# Designing a minibinder for bacterial single-stranded DNA-binding protein

The target is bacterial single-stranded DNA-binding protein: MSDLNLVVMAGRLAADPEFTTFASGATLCRILVTTRSTEPRRRIDVIPVVQWDPADDAVIRDMVRGDRIWVAGAVQRRFWSAEAGRTSRVEVVAHEIQRQRDRKEEDAGVDTGSSE

Starting binder: SPEERAYRRMVRELQALEASARYPEARRFVRRQIGNARAIMSLARDLVAESPGSTEEETARVMASAVRLIRRVRDFAFAWVAEFTEEMRRRNQ

Folding the sequences together gives this model.
């Protein structure tokens, strides 16, 4: 039986997504997702999320800071050596990313086009 | 919607698993998984409700993603209970 490692978050992008292409040809998309909670007390957390090799038409490529986002993935800890010794960062590796929108584009007064 | 029907079906399957589980530890475990399934769907519904600018297709993708996650929770719960039940049988031999 496989273990279960599953995260789902709904929040907002804290910054524009960043893309890095490595010499191997692999592409890494790095994002920061702000989540807000009220239980057990009010918290705001900024969660690092990565997605490897996003498709050319992946919605994340059209998203910007402040956009509403749905993320499904797994929690991983990445380790590296730093001046103070070994360090690590907990991050979400995204399997699915979806976009949601606060309001339609037509309310923004765009030229004659439909909101499609 | 098909997503809502699938969700309701999976919650009913988990409730039946809870009711049929022989051991209280397994019943508590399944109850927690029902809670997790409901939390996933609640999160999806809240996001959709707060996003009036989204297309029907964008909304359907969030709902479908929630259903896929809940299916993983259900499958995990069934496997866990089967393994726990077999372990308890071995201990009672």
């Amino acid at each position: 039986m496989s273990d279960l490692n599953l995260v789902v978050m709904a929040g907002r992008l804290a910054a524009d997504p960043e893309f890095t292409t490595f010499a191997s040809g692999a592409t890494l998309c790095r994002i920061l997702v702000t989540t807000r909670s009220t239980e057990p007390r009010r918290r705001i957390d900024v969660i690092p999320v990565v997605q490897w090799d996003p498709a050319d038409d992946a919605v994340i490529r059209d998203m910007v800071r402040g956009d509403r986002i749905w993320v499904a993935g797994a929690v991983q800890r990445r380790f590296w050596s730093a001046e103070a010794g070994r360090t690590s960062r907990v991050e979400v590796v995204a399997h699915e990313i979806q976009r949601q929108r606060d309001r339609k584009e037509e309310d923004a007064g765009v030229d004659t086009g439909s909101s499609e | 919607s098909p997503e809502e029907r699938a969700y309701r079906r999976m919650v009913r399957e988990l409730q039946a698993l809870e009711a049929s589980a022989r051991y209280p530890e397994a019943r508590r475990f399944v109850r927690r998984q029902i809670g997790n399934a409901r939390a996933i769907m609640s999160l999806a519904r809240d996001l959709v409700a707060e996003s009036p600018g989204s297309t029907e297709e964008e909304t359907a993708r969030v709902m479908a993603s929630a259903v896929r996650l809940i299916r993983r929770v259900r499958d995990f719960a069934f496997a866990w209970v089967a393994e726990f039940t077999e372990e308890m049988r071995r201990r009672n031999q």

All structures and binding effects here are computed predictions, not measurements.

Variant 1. The predicted outcome for E3->Y, N36->K and S51->G, compared with the starting binder, is a gain. Positions 3 and 36 make no steady target contact before or after. Loop residue S51 rests against target Q100, whereas glycine only grazes target R68, Q100 and R101. Nearby, binder S54 and T59 gain contacts with Q100. The loop may settle better, but no single change can be credited. All three enter the baseline, the best design so far, on which each new variant is built.

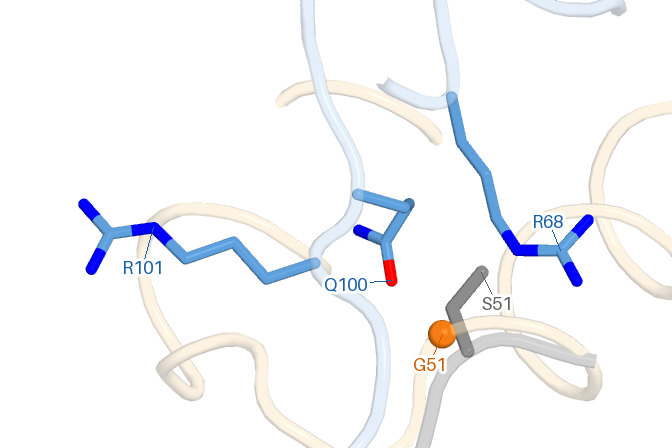
S51->G beside target R68, Q100 and R101, with the old side chain gray, the new one orange and target residues blue. Each close-up shows one of several predicted models, with close polar atoms joined by dashes; some don't hold up in repeat predictions, and the text doesn't count them.

Variant 2. After E58->G in helix 3, the predicted affinity is much lower. The glutamate forms salt bridges with target R99 and R101. Glycine loses both, and the backbone hydrogen bond from binder G53 to R101 also disappears. The acid probably anchors this basic stretch of the target.

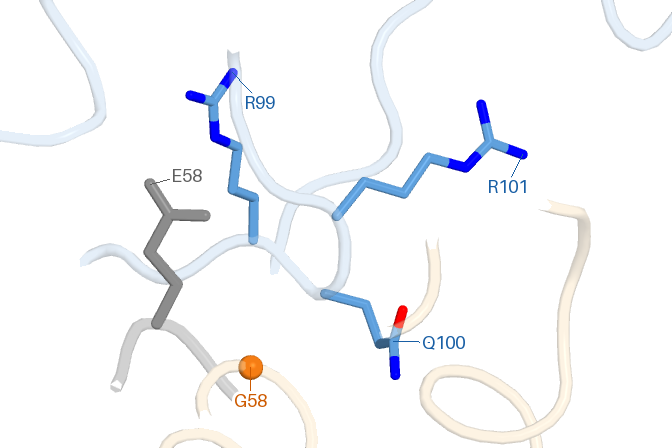
E58->G with target R99, Q100 and R101.

Variant 3. In the model, S54->R renders the binder far less sticky. The loop serine hydrogen-bonds to target Q100 and the backbone of R101. With arginine, no reliable complex emerges, plausibly because a long, positive side chain suits neither the space nor the neighboring target arginines.

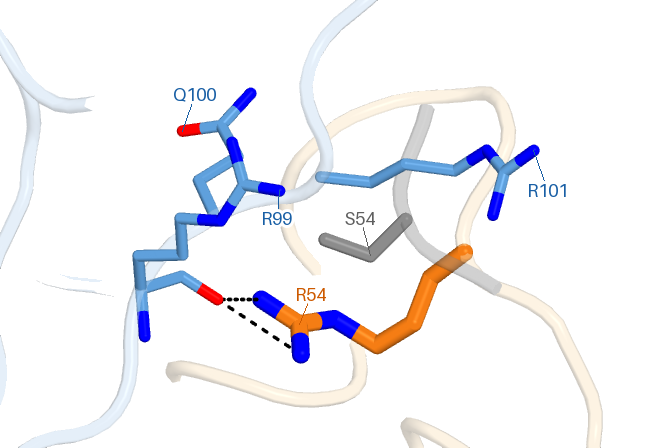
S54->R near target R99, Q100 and R101.

Variant 4. For E58->R, the computed outcome against the baseline is a large loss. The binder no longer docks convincingly. Arginine puts positive charge where glutamate pairs with target R99 and R101. Together with the glycine result, this suggests that the negative charge itself matters.

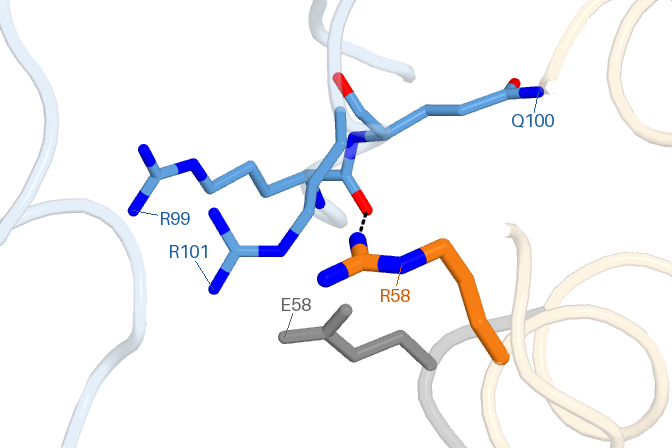
E58->R facing target R99, Q100 and R101.

Variant 5. After G51->I, R68->K and A79->L, the expected affinity drops sharply. The placement of the binder becomes uncertain. Isoleucine may crowd the loop, lysine may alter the salt bridge from binder R68 to target E96, and leucine adds bulk where alanine just brushes target M1. Their effects cannot be separated.

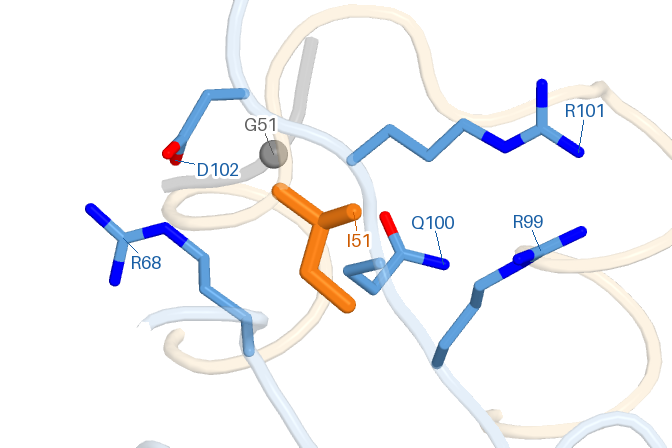
G51->I, overlaid on the baseline pose, with target R68 and R99 through D102.

Variant 6. F76->I in helix 3 is predicted to make the binder much less sticky. The phenylalanine lies against target L4, and the isoleucine variant has no dependable pose. A shorter, branched side chain perhaps cannot cover the target's N-terminal segment as the flat ring does.

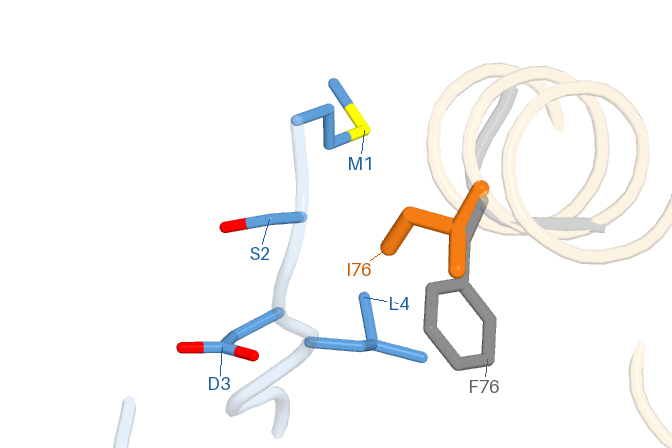
F76->I, overlaid on the baseline pose, with target M1 through L4.

Variant 7. Relative to the baseline, I40->L in helix 2 gives a large predicted loss. No trustworthy binding arrangement remains. I40 only skims target L6, V8 and W70, so its contacts do not explain the size of the effect.

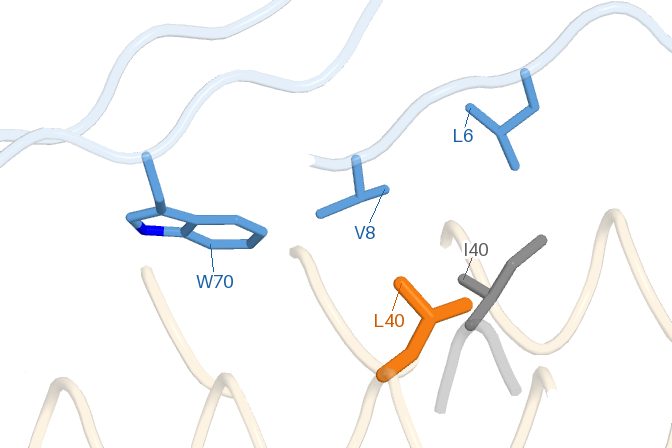
I40->L near target L6, V8 and W70.

Variant 8. After S54->V, the modelled affinity is lower. Valine still touches target Q100 but has no hydroxyl to bond with Q100 or the R101 backbone. Binder G53 and T59 also lose hydrogen bonds, although two form elsewhere. Since arginine fares worse still, this position appears to favor a small polar residue.

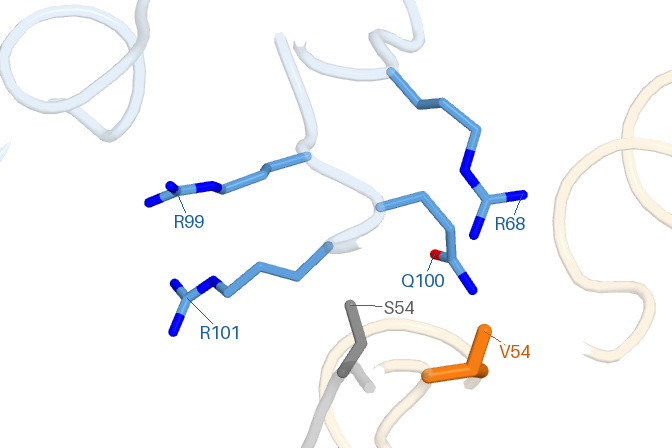
S54->V with target R68, R99, Q100 and R101.

Variant 9. Together, L47->P, E50->Y and V62->F leave the modelled binder far less sticky. It finds no convincing pose. L47 ordinarily lies against target A10, R68, W70 and Q100, and proline could disrupt its helix. Tyrosine gives up E50's salt bridge to target R68, while phenylalanine may crowd target W70, which V62 touches. Any of these could be responsible.

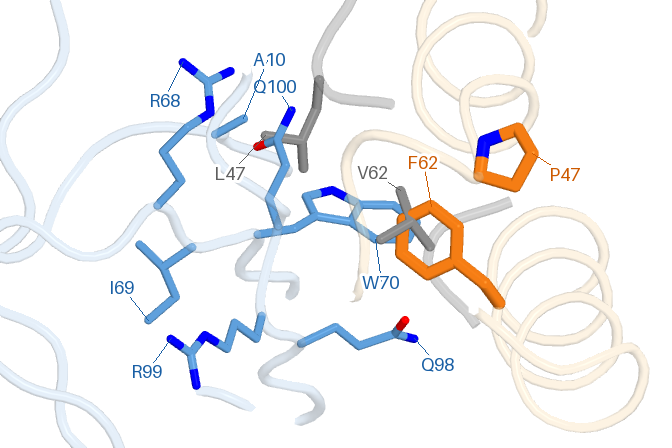
V62->F and L47->P among target A10, R68, I69, W70 and Q98 through Q100.

Variant 10. The computed result of L43->F in helix 2 is a large loss against the baseline. Leucine nestles against target V8, M9, A10 and W70, while phenylalanine yields no reliable complex. This hydrophobic spot on the target's strands seems too tight for a rigid ring.

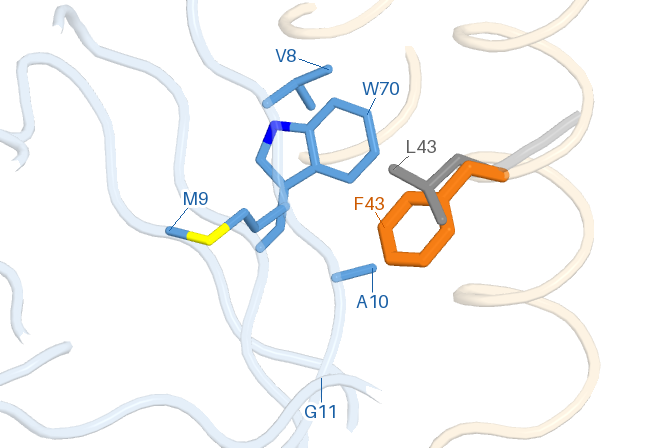
L43->F, overlaid on the baseline pose, with target V8 through G11 and W70.

Variant 11. After L47->F in helix 2, the predicted affinity is much higher. Phenylalanine keeps leucine's contacts with target A10, R68, W70 and Q100, reaches I69 and R99, and adds a backbone hydrogen bond to target R68. Binder V48 and E58 gain contacts with Q100, though S54 loses its hydrogen bond there. The ring apparently fills space that leucine leaves open. F47 joins the baseline.

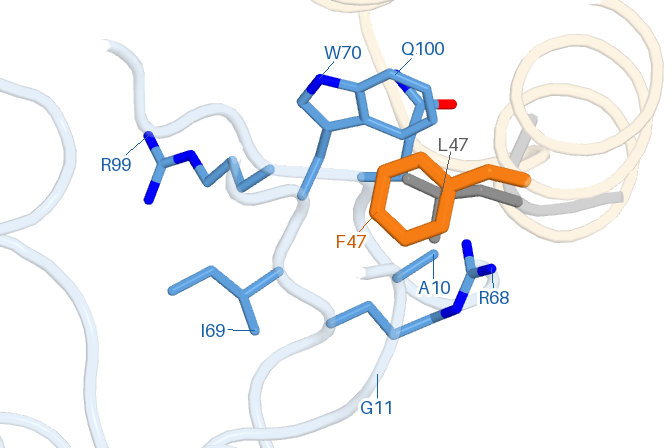
L47->F among target A10, G11, R68, I69, W70, R99 and Q100.

Variant 12. With E50->W, V73->F and E83->L, the binder is predicted to be far less sticky. Its position on the target is unresolved. The changes remove E50's salt bridge to target R68, add bulk near target L6, and take away the E83 carboxylate, which hydrogen-bonds to the backbone of target M1 and S2. Losing these polar anchors may matter, but no change is isolated.

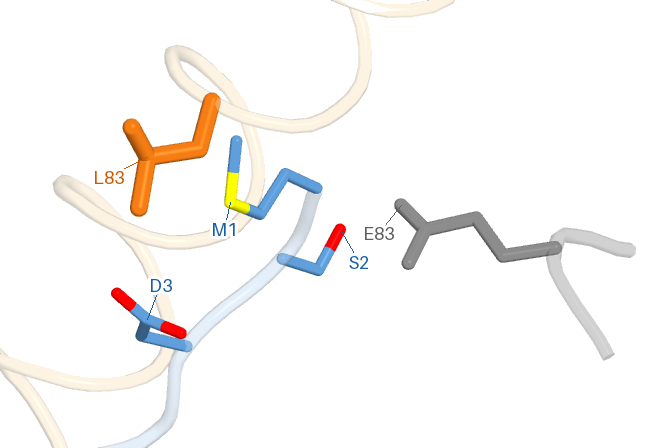
E83->L, overlaid on the baseline pose, with target M1, S2 and D3.

Variant 13. The modelled outcome for F47->L, T59->N and R72->P, set against the baseline, is a large loss. Leucine lets go of target R68, I69 and R99, while N59 preserves the hydrogen bond to target Q100. Proline loses R72's contacts with target N5 and L6 and may distort helix 3. Variant 11 suggests that removing the ring accounts for at least part of the loss.

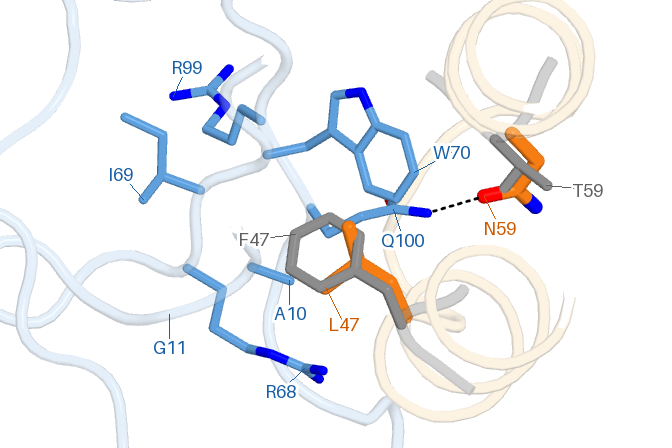
F47->L and T59->N with target A10, G11, R68, I69, W70, R99 and Q100.

Variant 14. After G51->S, L69->S and F76->G, the computed affinity is much lower. S51 gains a hydrogen bond to target R68. However, S69 keeps only L6 of leucine's target partners L6, V8 and A72, and G76 abandons target S2, D3 and L4. Lost packing along helix 3 is a likely cause, though the shares are unknown.

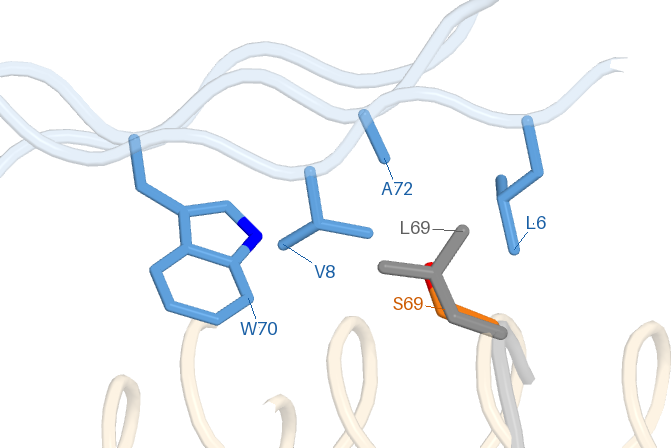
L69->S beside target L6, V8, W70 and A72.

Variant 15. In the prediction, F47->V, E50->W and E58->K make the binder far less sticky. No credible docking results. Valine lacks the ring's reach, and the other changes remove the acids paired with target R68, R99 and R101. This agrees with earlier results at 47 and 58, without apportioning the loss.

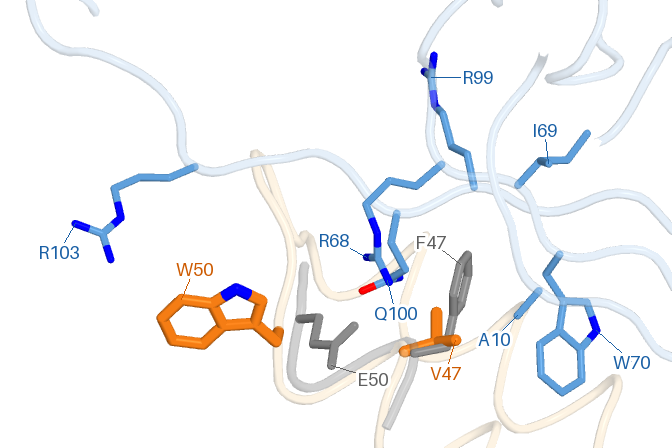
F47->V and E50->W, overlaid on the baseline pose, with target A10, R68, I69, W70, R99, Q100 and R103.

Variant 16. Compared with the baseline, G51->E brings a large predicted loss. Where glycine hardly meets the target, glutamate sits close to the like charge of target D102. Binder E50, S54 and E58 lose hydrogen bonds involving backbone atoms, although two others form to Q100. Repulsion and lost loop flexibility may both contribute.

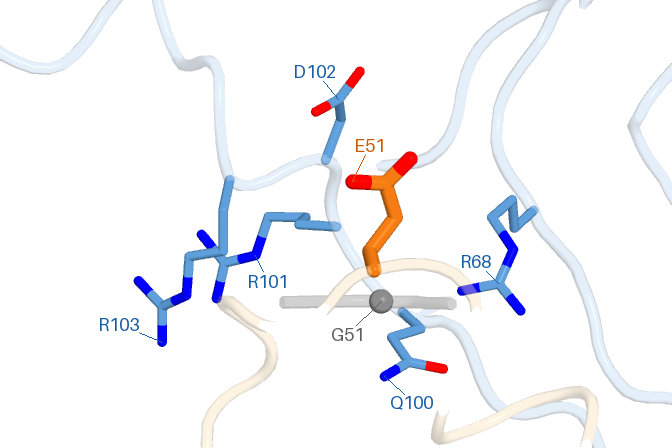
G51->E near target R68 and Q100 through R103.

The best design is variant 11, which carries E3->Y, N36->K, S51->G and L47->F and is predicted, with a confident interface, to bind far better than the start: SPYERAYRRMVRELQALEASARYPEARRFVRRQIGKARAIMSLARDFVAEGPGSTEEETARVMASAVRLIRRVRDFAFAWVAEFTEEMRRRNQ

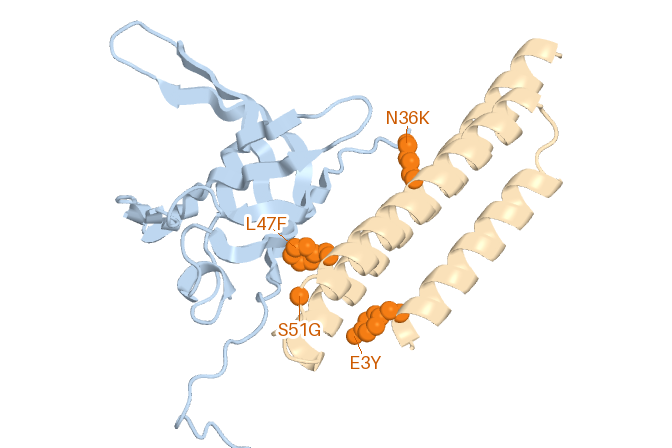
The final complex, with the target pale blue, the binder pale orange and side chains that differ from the start as orange spheres.

The predictions favor a hydrophobic center over target V8, A10 and W70, with phenylalanine at binder position 47 and leucine, rather than a ring, at 43. Binder A44, V62 and A66 also cover W70, although none is tested alone. Toward the target's N-terminus, the models favor an aromatic at 76 and, less certainly, leucine at 69. They also prefer isoleucine to leucine at 40, for unclear reasons.

Around this center, the predictions favor an acid at 58 for target R99 and R101, a small polar serine at 54, and probably glycine at 51. Binder E50, R68, R72 and E83 supply further polar contacts, but their individual worth is unresolved. The choices to avoid are positive charge at 54 or 58, negative charge at 51 beside target D102 and, on general chemical grounds, proline within the binding helices.